The target is the bacterial sulfur reduction protein DsrE.

Target sequence: MREYRVVLHINETERWQVALGNAVNLLKAVGDQAQVICLANGNAVISYENKETVAAMGELAGKGVVFQACRNSMRKMKENNKIAIDEQGLPDFVQVVPAGILALIEHQQAGYAYVKP

Starting binder sequence: SNEEEMRGLNETEREYYQFLRAVAERMRAEGASEAAVRRTLQFVGRAFDDDPEVAEVVARLLAQ

The two are predicted to dock like this:
Amino acid sequence: MREYRVVLHINETERWQVALGNAVNLLKAVGDQAQVICLANGNAVISYENKETVAAMGELAGKGVVFQACRNSMRKMKENNKIAIDEQGLPDFVQVVPAGILALIEHQQAGYAYVKP
Amino acid sequence: SNEEEMRGLNETEREYYQFLRAVAERMRAEGASEAAVRRTLQFVGRAFDDDPEVAEVVARLLAQ
């Protein structure tokens, strides 16, 4: 049986709608054969405190989409006053990764296709 | 030595350097060619092309 493993790499807040649309379309096309990770770096982590965006993410998380936040990005956004929450304030479905470069290499080694929406 | 290789790097860059060096060493231990190691480092540099700290570390590792 074929599996579709995709990591969607988001580094700007305005790219989230395209990324979530890609995840929706992949799930519609292949259902539970899709394994989708949304990895957020840089400014993209700011969207994890946006209630409307988080609600959309939560629906996809309920369907098995994995959401990741880079710890270094969270720290930098908090230090620069671009985000009010820290990693303890992330939505409960969001996984913290210590560094985006680590997560990306691990996903590539696990066979995930890299997509930057 | 690692300390001399990391001279001048800030704390974040030192963390990235140590991580990517460990990835390269693991790849070599598993039989990857030097070309494959370079391709992995180049991929990281492209994926994080907006991160100057990643760019500095990747450039330093590729220069070795």

All structures and changes in binding described here are computed predictions, not measurements.

## Step 1

Per the model, combining L20F, T40Y and F48W probably lowers affinity for the target sharply. In the starting binder, Leu20 rests on target Ile101, Thr40 grazes target Ile105, and loop residue Phe48 sits among target His9, Asn41, Gly100, Ile101 and Leu104. The variant cannot be placed reliably, perhaps because three enlarged side chains overcrowd the interface.

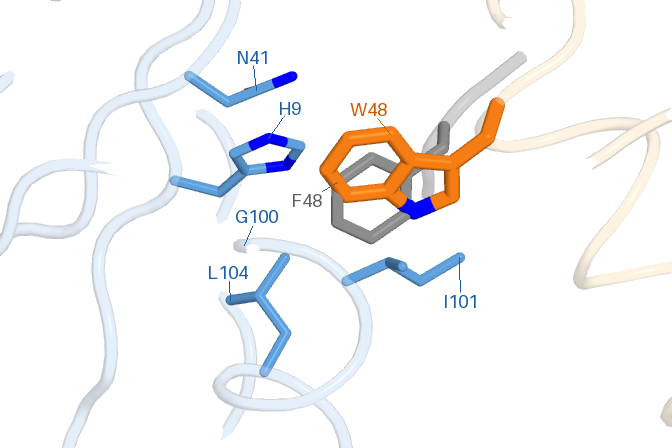
F48W beside target His9, Asn41, Ile101 and Leu104, with the old side chain gray, the new one orange and target residues blue. These views use one predicted model apiece and draw its polar contacts as dashes; the description keeps to bonds found in a majority of the models.

## Step 2

Relative to the running best, still the starting binder, Y16L with A47V seems in the model to strongly disfavor complex formation. Binder Tyr16, in helix 2, hydrogen-bonds to target Asn72 and touches target Ile101. Binder Ala47, in helix 3, lies against target Tyr114 and makes a backbone hydrogen bond to target Lys116. No dependable complex emerges for the variant, and neither mutation can be blamed alone.

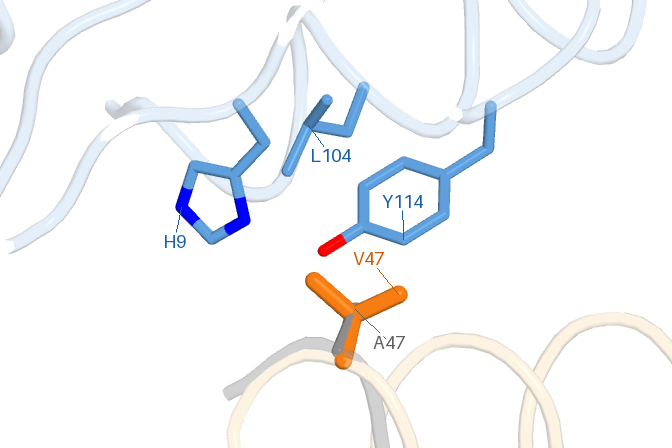
A47V beside target His9, Leu104 and Tyr114.

## Step 3

If we introduce R26I, T40V and F48D, what we expect to see is much looser binding. Isoleucine cannot make the hydrogen bond from binder Arg26, in helix 2, to target Gln109, and Asp48 would bring charge to the largely nonpolar site of binder Phe48. Either could explain why the model finds no convincing bound arrangement.

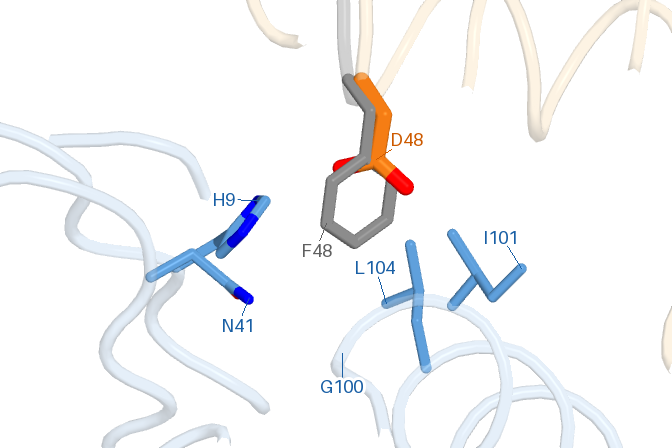
F48D, overlaid on the earlier design's pose, with target His9, Asn41, Ile101 and Leu104.

## Step 4

After Y16L and F19L, the predicted affinity is much higher, and this variant becomes the running best. In binder helix 2, Leu16 gives up the hydrogen bond to target Asn72 and only brushes target Ile101, while Leu19 lacks the phenylalanine's contact with target Leu102. Binder Thr40 gains packing against target Ile105, but binder Leu20 and Phe48 lose contacts. These changes, mostly losses, do not explain the improvement.

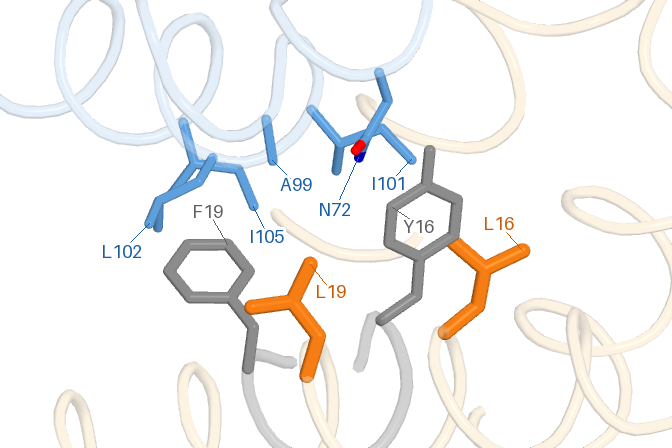
Y16L and F19L with target Asn72, Ile101, Leu102 and Ile105.

## Step 5

If this binder is mutated by A47S and D50E, it is predicted to bind less strongly. Binder Ser47 keeps alanine's contacts with target Tyr114 and Lys116. In the following loop, Glu50 retains the hydrogen bond to target Asn11 and escapes the like charge of target Glu12. The contacts offer no clear reason for the decline.

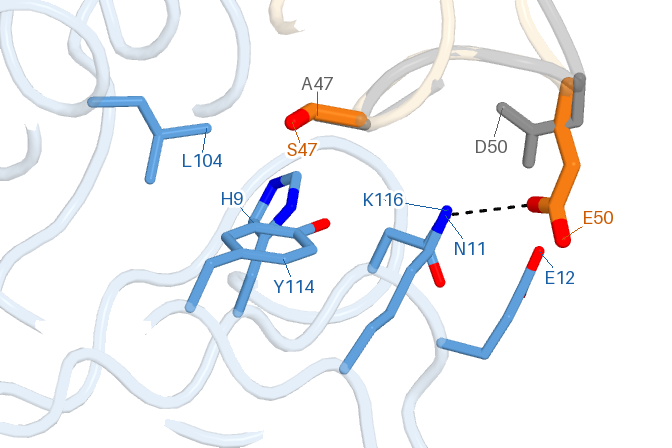
A47S and D50E with target Asn11, Glu12, Tyr114 and Lys116.

## Step 6

Per the model, the set R7N, L9F and V44A probably boosts affinity, and all three are carried forward. Binder loop positions 7 and 9 have no lasting target contact before or after. In helix 3, Ala44 still meets target Ile101 and Ile105. Binder Leu19 and Val23 now reach target Leu102, and binder Leu20 regains target Ile101, although two polar links to target Lys116 disappear. The smaller alanine may let helix 2 settle closer, but its effect is not isolated.

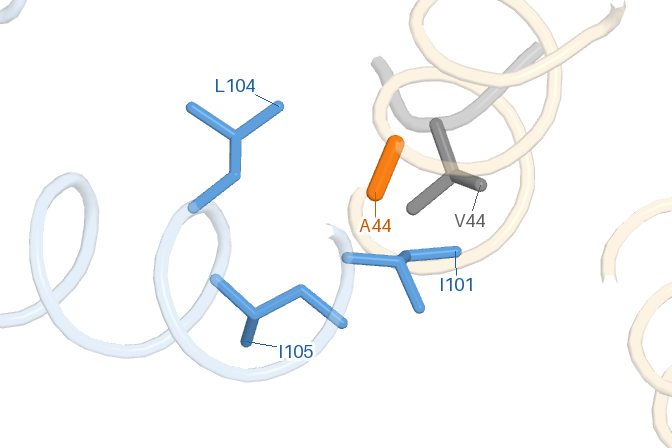
V44A with target Ile101, Leu104 and Ile105.

## Step 7

Relative to the running best, F48Y with V54M is predicted to favor complex formation, and both are kept. Binder Phe48 touches target His9, Asn41, Gly100, Ile101 and Leu104, whereas Tyr48 retains only Ile101. In binder helix 4, Met54 loses valine's contact with that same isoleucine. The binder shifts, so that its Phe43 gains target Leu104 and Ile105 and its Asp49 hydrogen-bonds to target Asn11. The added hydroxyl may suit the old site poorly and encourage this repositioning, though Met54 could also contribute.

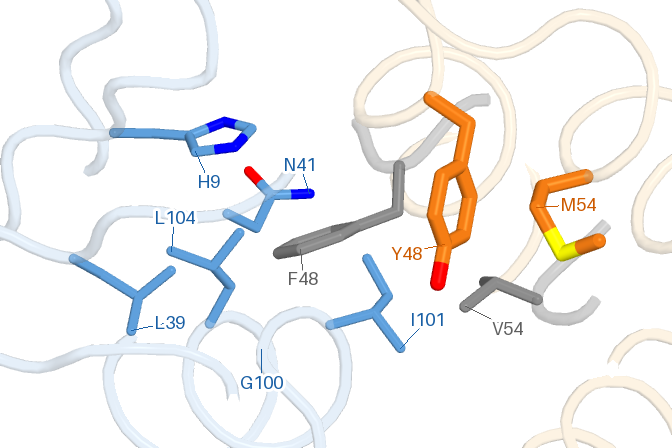
F48Y and V54M with target His9, Asn41, Ile101 and Leu104.

## Step 8

If we introduce R26L and F43K, the model gives much looser binding and no reliable placement. Binder Arg26 hydrogen-bonds to target Gln109, and binder Phe43, in helix 3, covers target Leu104, Ile105, Gln108 and Tyr114. Leucine cannot form that bond, and a charged lysine is probably a poor substitute for the ring.

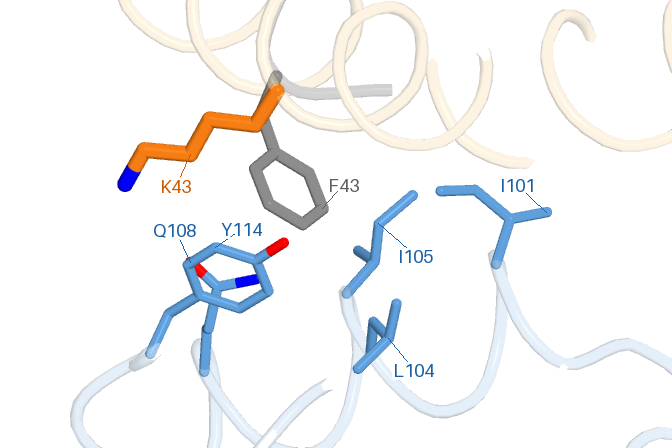
F43K, overlaid on the earlier design's pose, with target Leu104, Ile105, Gln108 and Tyr114.

## Step 9

After M6E and G8D, the computed affinity is lower. Neither binder position, in helix 1 and the next loop respectively, engages the target steadily in either form, yet binder Val23 loses target Ile105. Any effect is presumably indirect, through added negative charge or altered loop shape.

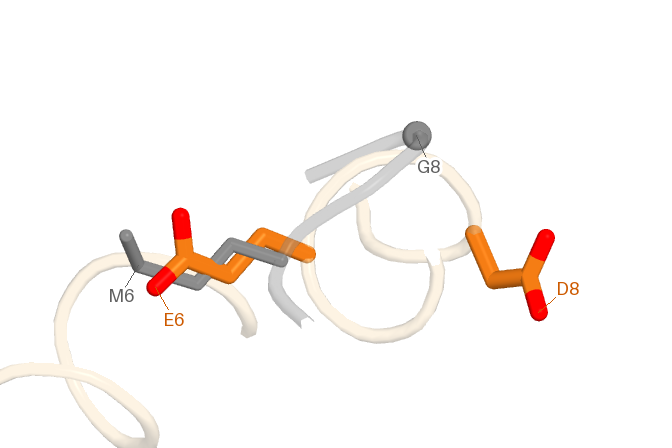
M6E and G8D, with no target residue near enough to draw.

## Step 10

With N10G and Y48F, the binder is expected to bind far less strongly. Binder loop position 10 remains without stable target contact. Phe48 recovers target His9, Asn41 and Leu104, but binder Asp49 loses its hydrogen bond to target Asn11, and binder Asp51 its salt bridge to target Lys76. The extra packing apparently does not make up for these polar links.

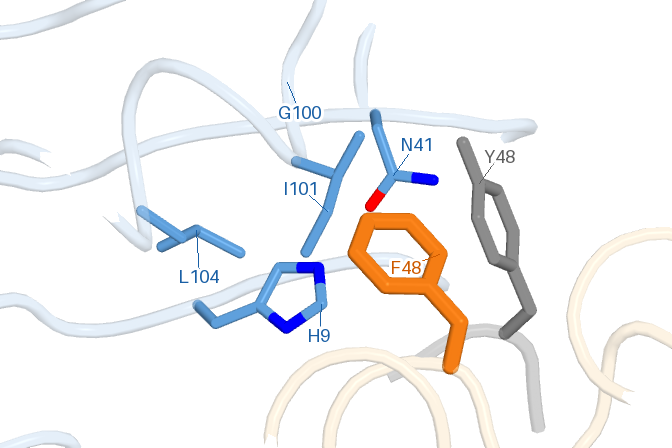
Y48F with target His9, Asn41, Ile101 and Leu104.

## Step 11

Per the model, G8D with A47V probably lowers affinity. In the running best, the backbone of Ala47 hydrogen-bonds to target Asn11. Val47 instead lies against target Ile101, Leu104 and Tyr114, with its backbone bonded to target Lys116. Binder Asp49 and Asp50 each lose a contact with target Asn11, suggesting that the branched side chain displaces their loop. Binder Asp8 adds no lasting contact.

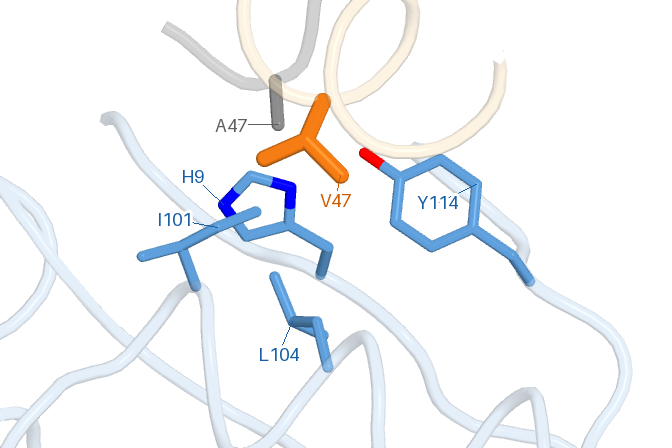
A47V with target Ile101, Leu104 and Tyr114.

## Step 12

Relative to the running best, E11M with A47V seems to disfavor the modelled complex. Binder Met11, in helix 2, skims target Asn72 and Ile101, and Val47 again exchanges target Asn11 for nonpolar packing. The binder moves, bringing its Gly8 to target Asn41 and Gly42 and its Phe9 to target His9. Lost packing from binder Val23, Thr40 and Ala44 onto target Ile101 or Ile105 may outweigh these gains.

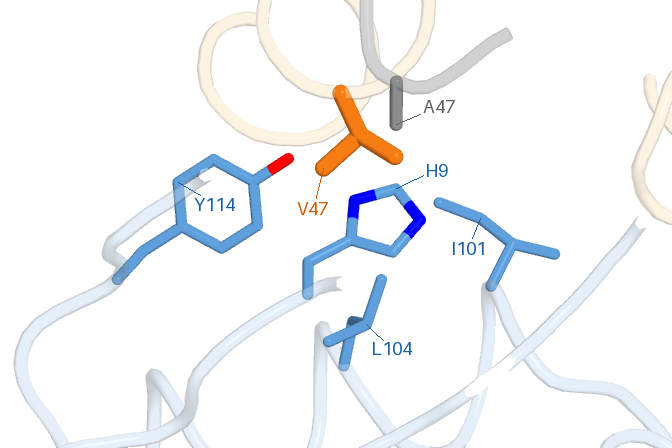
A47V with target His9, Ile101, Leu104 and Tyr114.

## Step 13

If we introduce G8D, N10G and Y48F, what we expect is much looser binding. Binder positions 8 and 10 stay disengaged, while Phe48 returns to the site around target His9. As in step 10, the binder's acidic loop loses links to target Asn11 and Lys76, and its Asp50 approaches target Glu12, a probable repulsion.

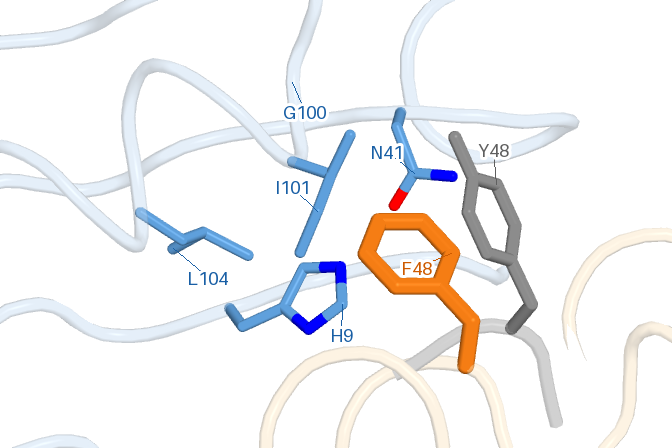
Y48F with target His9, Asn41, Gly100, Ile101 and Leu104.

## Step 14

After G8D and A47I, the predicted affinity is much lower. Binder Ile47 makes the same contacts as Val47 in step 11, while binder Val23, Ala44 and Asp49 lose target Ile105, Ile101 and Asn11, respectively. New helix 2 contacts do not compensate. Because both steps share G8D, the steeper fall here suggests that more branched bulk at position 47 costs more.

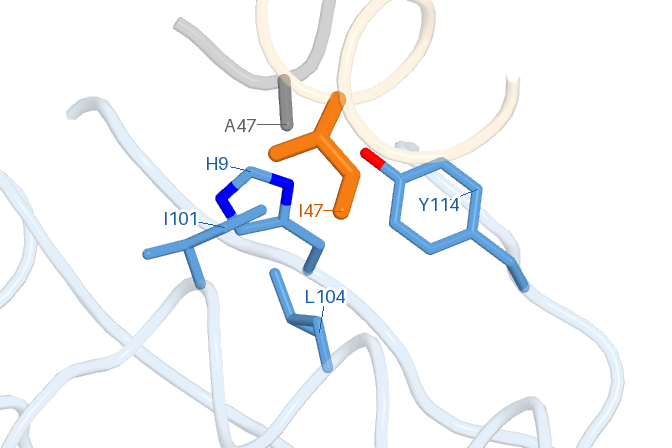
A47I with target Ile101, Leu104 and Tyr114.

## Step 15

If this binder receives A47V, A55R and V57I, it is predicted to bind far less strongly. Binder positions 55 and 57, in helix 4, have no persistent target contact either way. Val47 trades the backbone bond to target Asn11 for packing against target His9 and Ile101, and binder Leu19, Val23 and Asp49 lose contacts. The share owed to helix 4 is unclear.

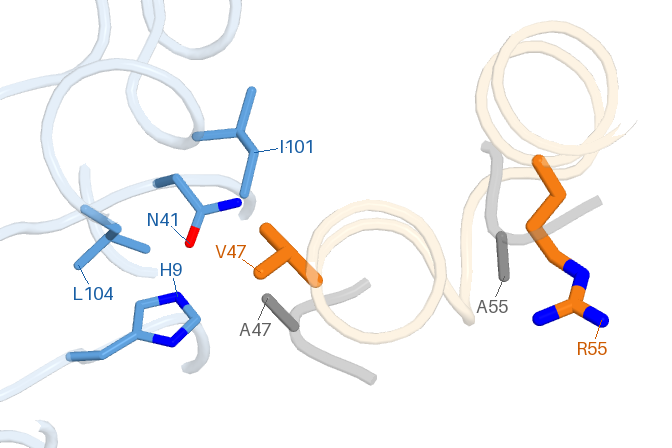
A47V and A55R with target His9, Asn41, Ile101 and Leu104.

## Step 16

Per the model, combining M6E, A44V and A47V probably lowers affinity greatly. Binder Val44 adds target Ile105 to its contact with target Ile101, Val47 meets target Ile101, Leu104 and Tyr114, and Glu6 holds no contact. Binder Val23 again loses target Ile105, and the acidic loop loosens from target Asn11. Two valines may wedge helix 3 out of position.

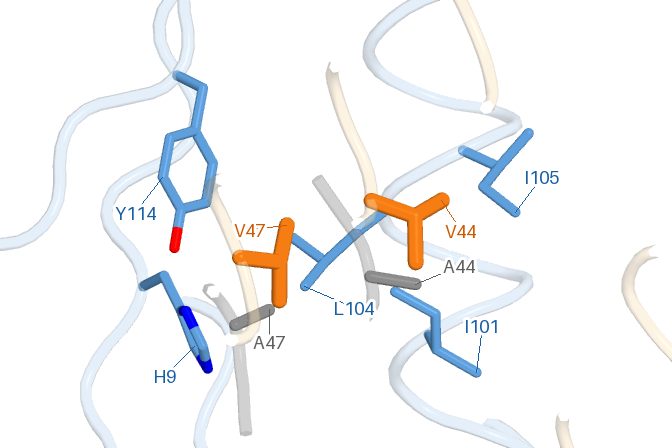
A47V and A44V with target Ile101, Leu104, Ile105 and Tyr114.

## Step 17

Relative to the running best, A44V with Y48F is computed to strongly disfavor complex formation. Both restore starting residues and widen packing, Val44 to target Ile105 and Phe48 to target His9 and Leu104. The binder shifts, however, and its acidic loop loses links to target Asn11 and Lys76. This loss accompanies every return to Phe48, suggesting that tyrosine supports the loop's placement.

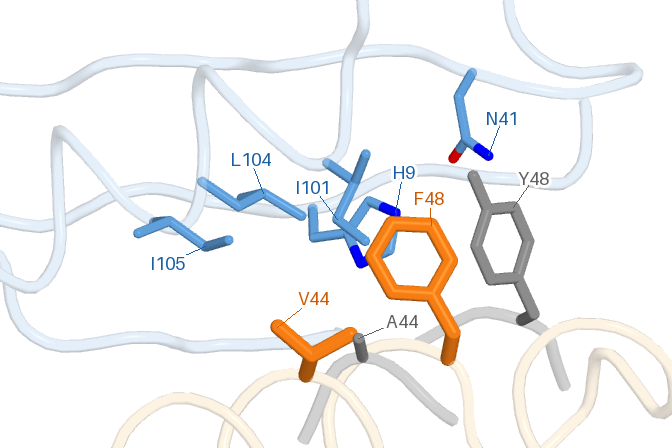
Y48F and A44V with target His9, Ile101, Leu104 and Ile105.

## Step 18

If we introduce A44N and D50Y, the prediction is much looser binding. Binder Asn44 leaves target Ile101 to touch target Ile105 and hydrogen-bond to target Gln108, while Tyr50 forfeits aspartate's hold on target Asn11. The binder repositions, gaining a salt bridge from its Arg26 to target Glu106 but losing packing at its Leu19, Thr40 and Phe43. A polar amide at a nonpolar site and a ring at a polar one could both be costly.

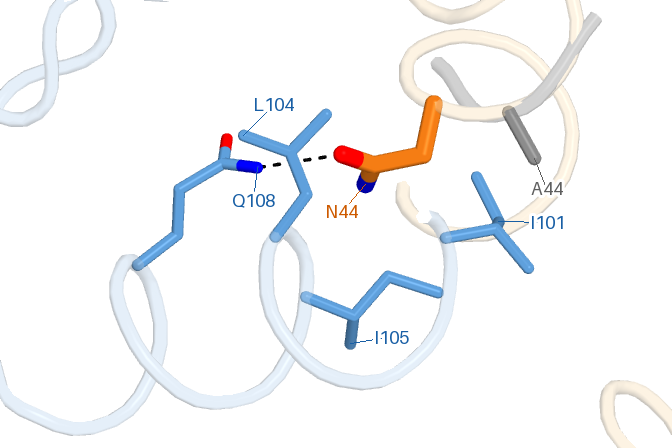
A44N with target Ile101, Ile105 and Gln108.

## Step 19

After M27F and A47F, the modelled affinity is lower. In binder helix 2, Met27 just reaches target Gln109, whereas Phe27 rests against target Ile105 and Gln109. Phe47 gives up the backbone bond to target Asn11 and fills the site once held by binder Phe48. Binder Val23, Phe43 and Asp49 each lose a contact, so the new rings appear to compete with existing interactions.

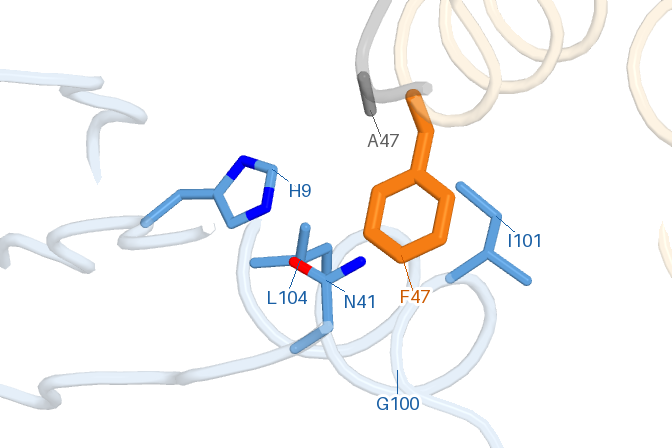
A47F with target His9, Asn41, Gly100, Ile101 and Leu104.

## The final design

The best design overall comes from step 7 and carries R7N, L9F, Y16L, F19L, V44A, F48Y and V54M. It is predicted to bind far better than the starting binder, and its interface is modelled with confidence.

Final binder sequence: SNEEEMNGFNETERELYQLLRAVAERMRAEGASEAAVRRTLQFAGRAYDDDPEMAEVVARLLAQ

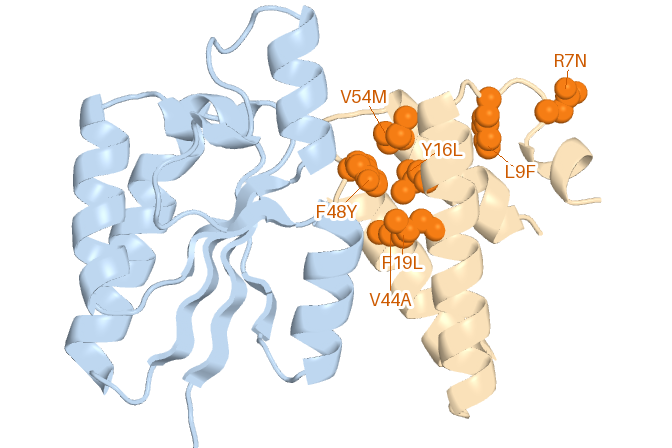
The final complex, with the target pale blue, the binder pale orange and side chains that differ from the start as orange spheres.

The predictions favor nonpolar packing along the target helix spanning Ile101 to Gln109, bordered by polar links. On the binder, aromatic Phe43 covers target Leu104, Ile105, Gln108 and Tyr114. Modest side chains at binder Leu19, Val23 and Thr40 meet target Leu102 or Ile105, and binder Ala44 and Tyr48 meet target Ile101. At the edges, binder Arg26 hydrogen-bonds to target Gln109, while the acidic loop of binder Asp49, Asp50 and Asp51 engages target Asn11, Lys116 and Lys76.

Because mutations always come in groups, preferences at single positions remain inferences. The predictions favor alanine at binder positions 44 and 47 and tyrosine at 48. They disfavor larger residues at 47, charge at 43 or 48, and replacing binder Arg26 or Asp50. Extra packing near target His9 is not favored when it costs the acidic loop its hold on target Asn11.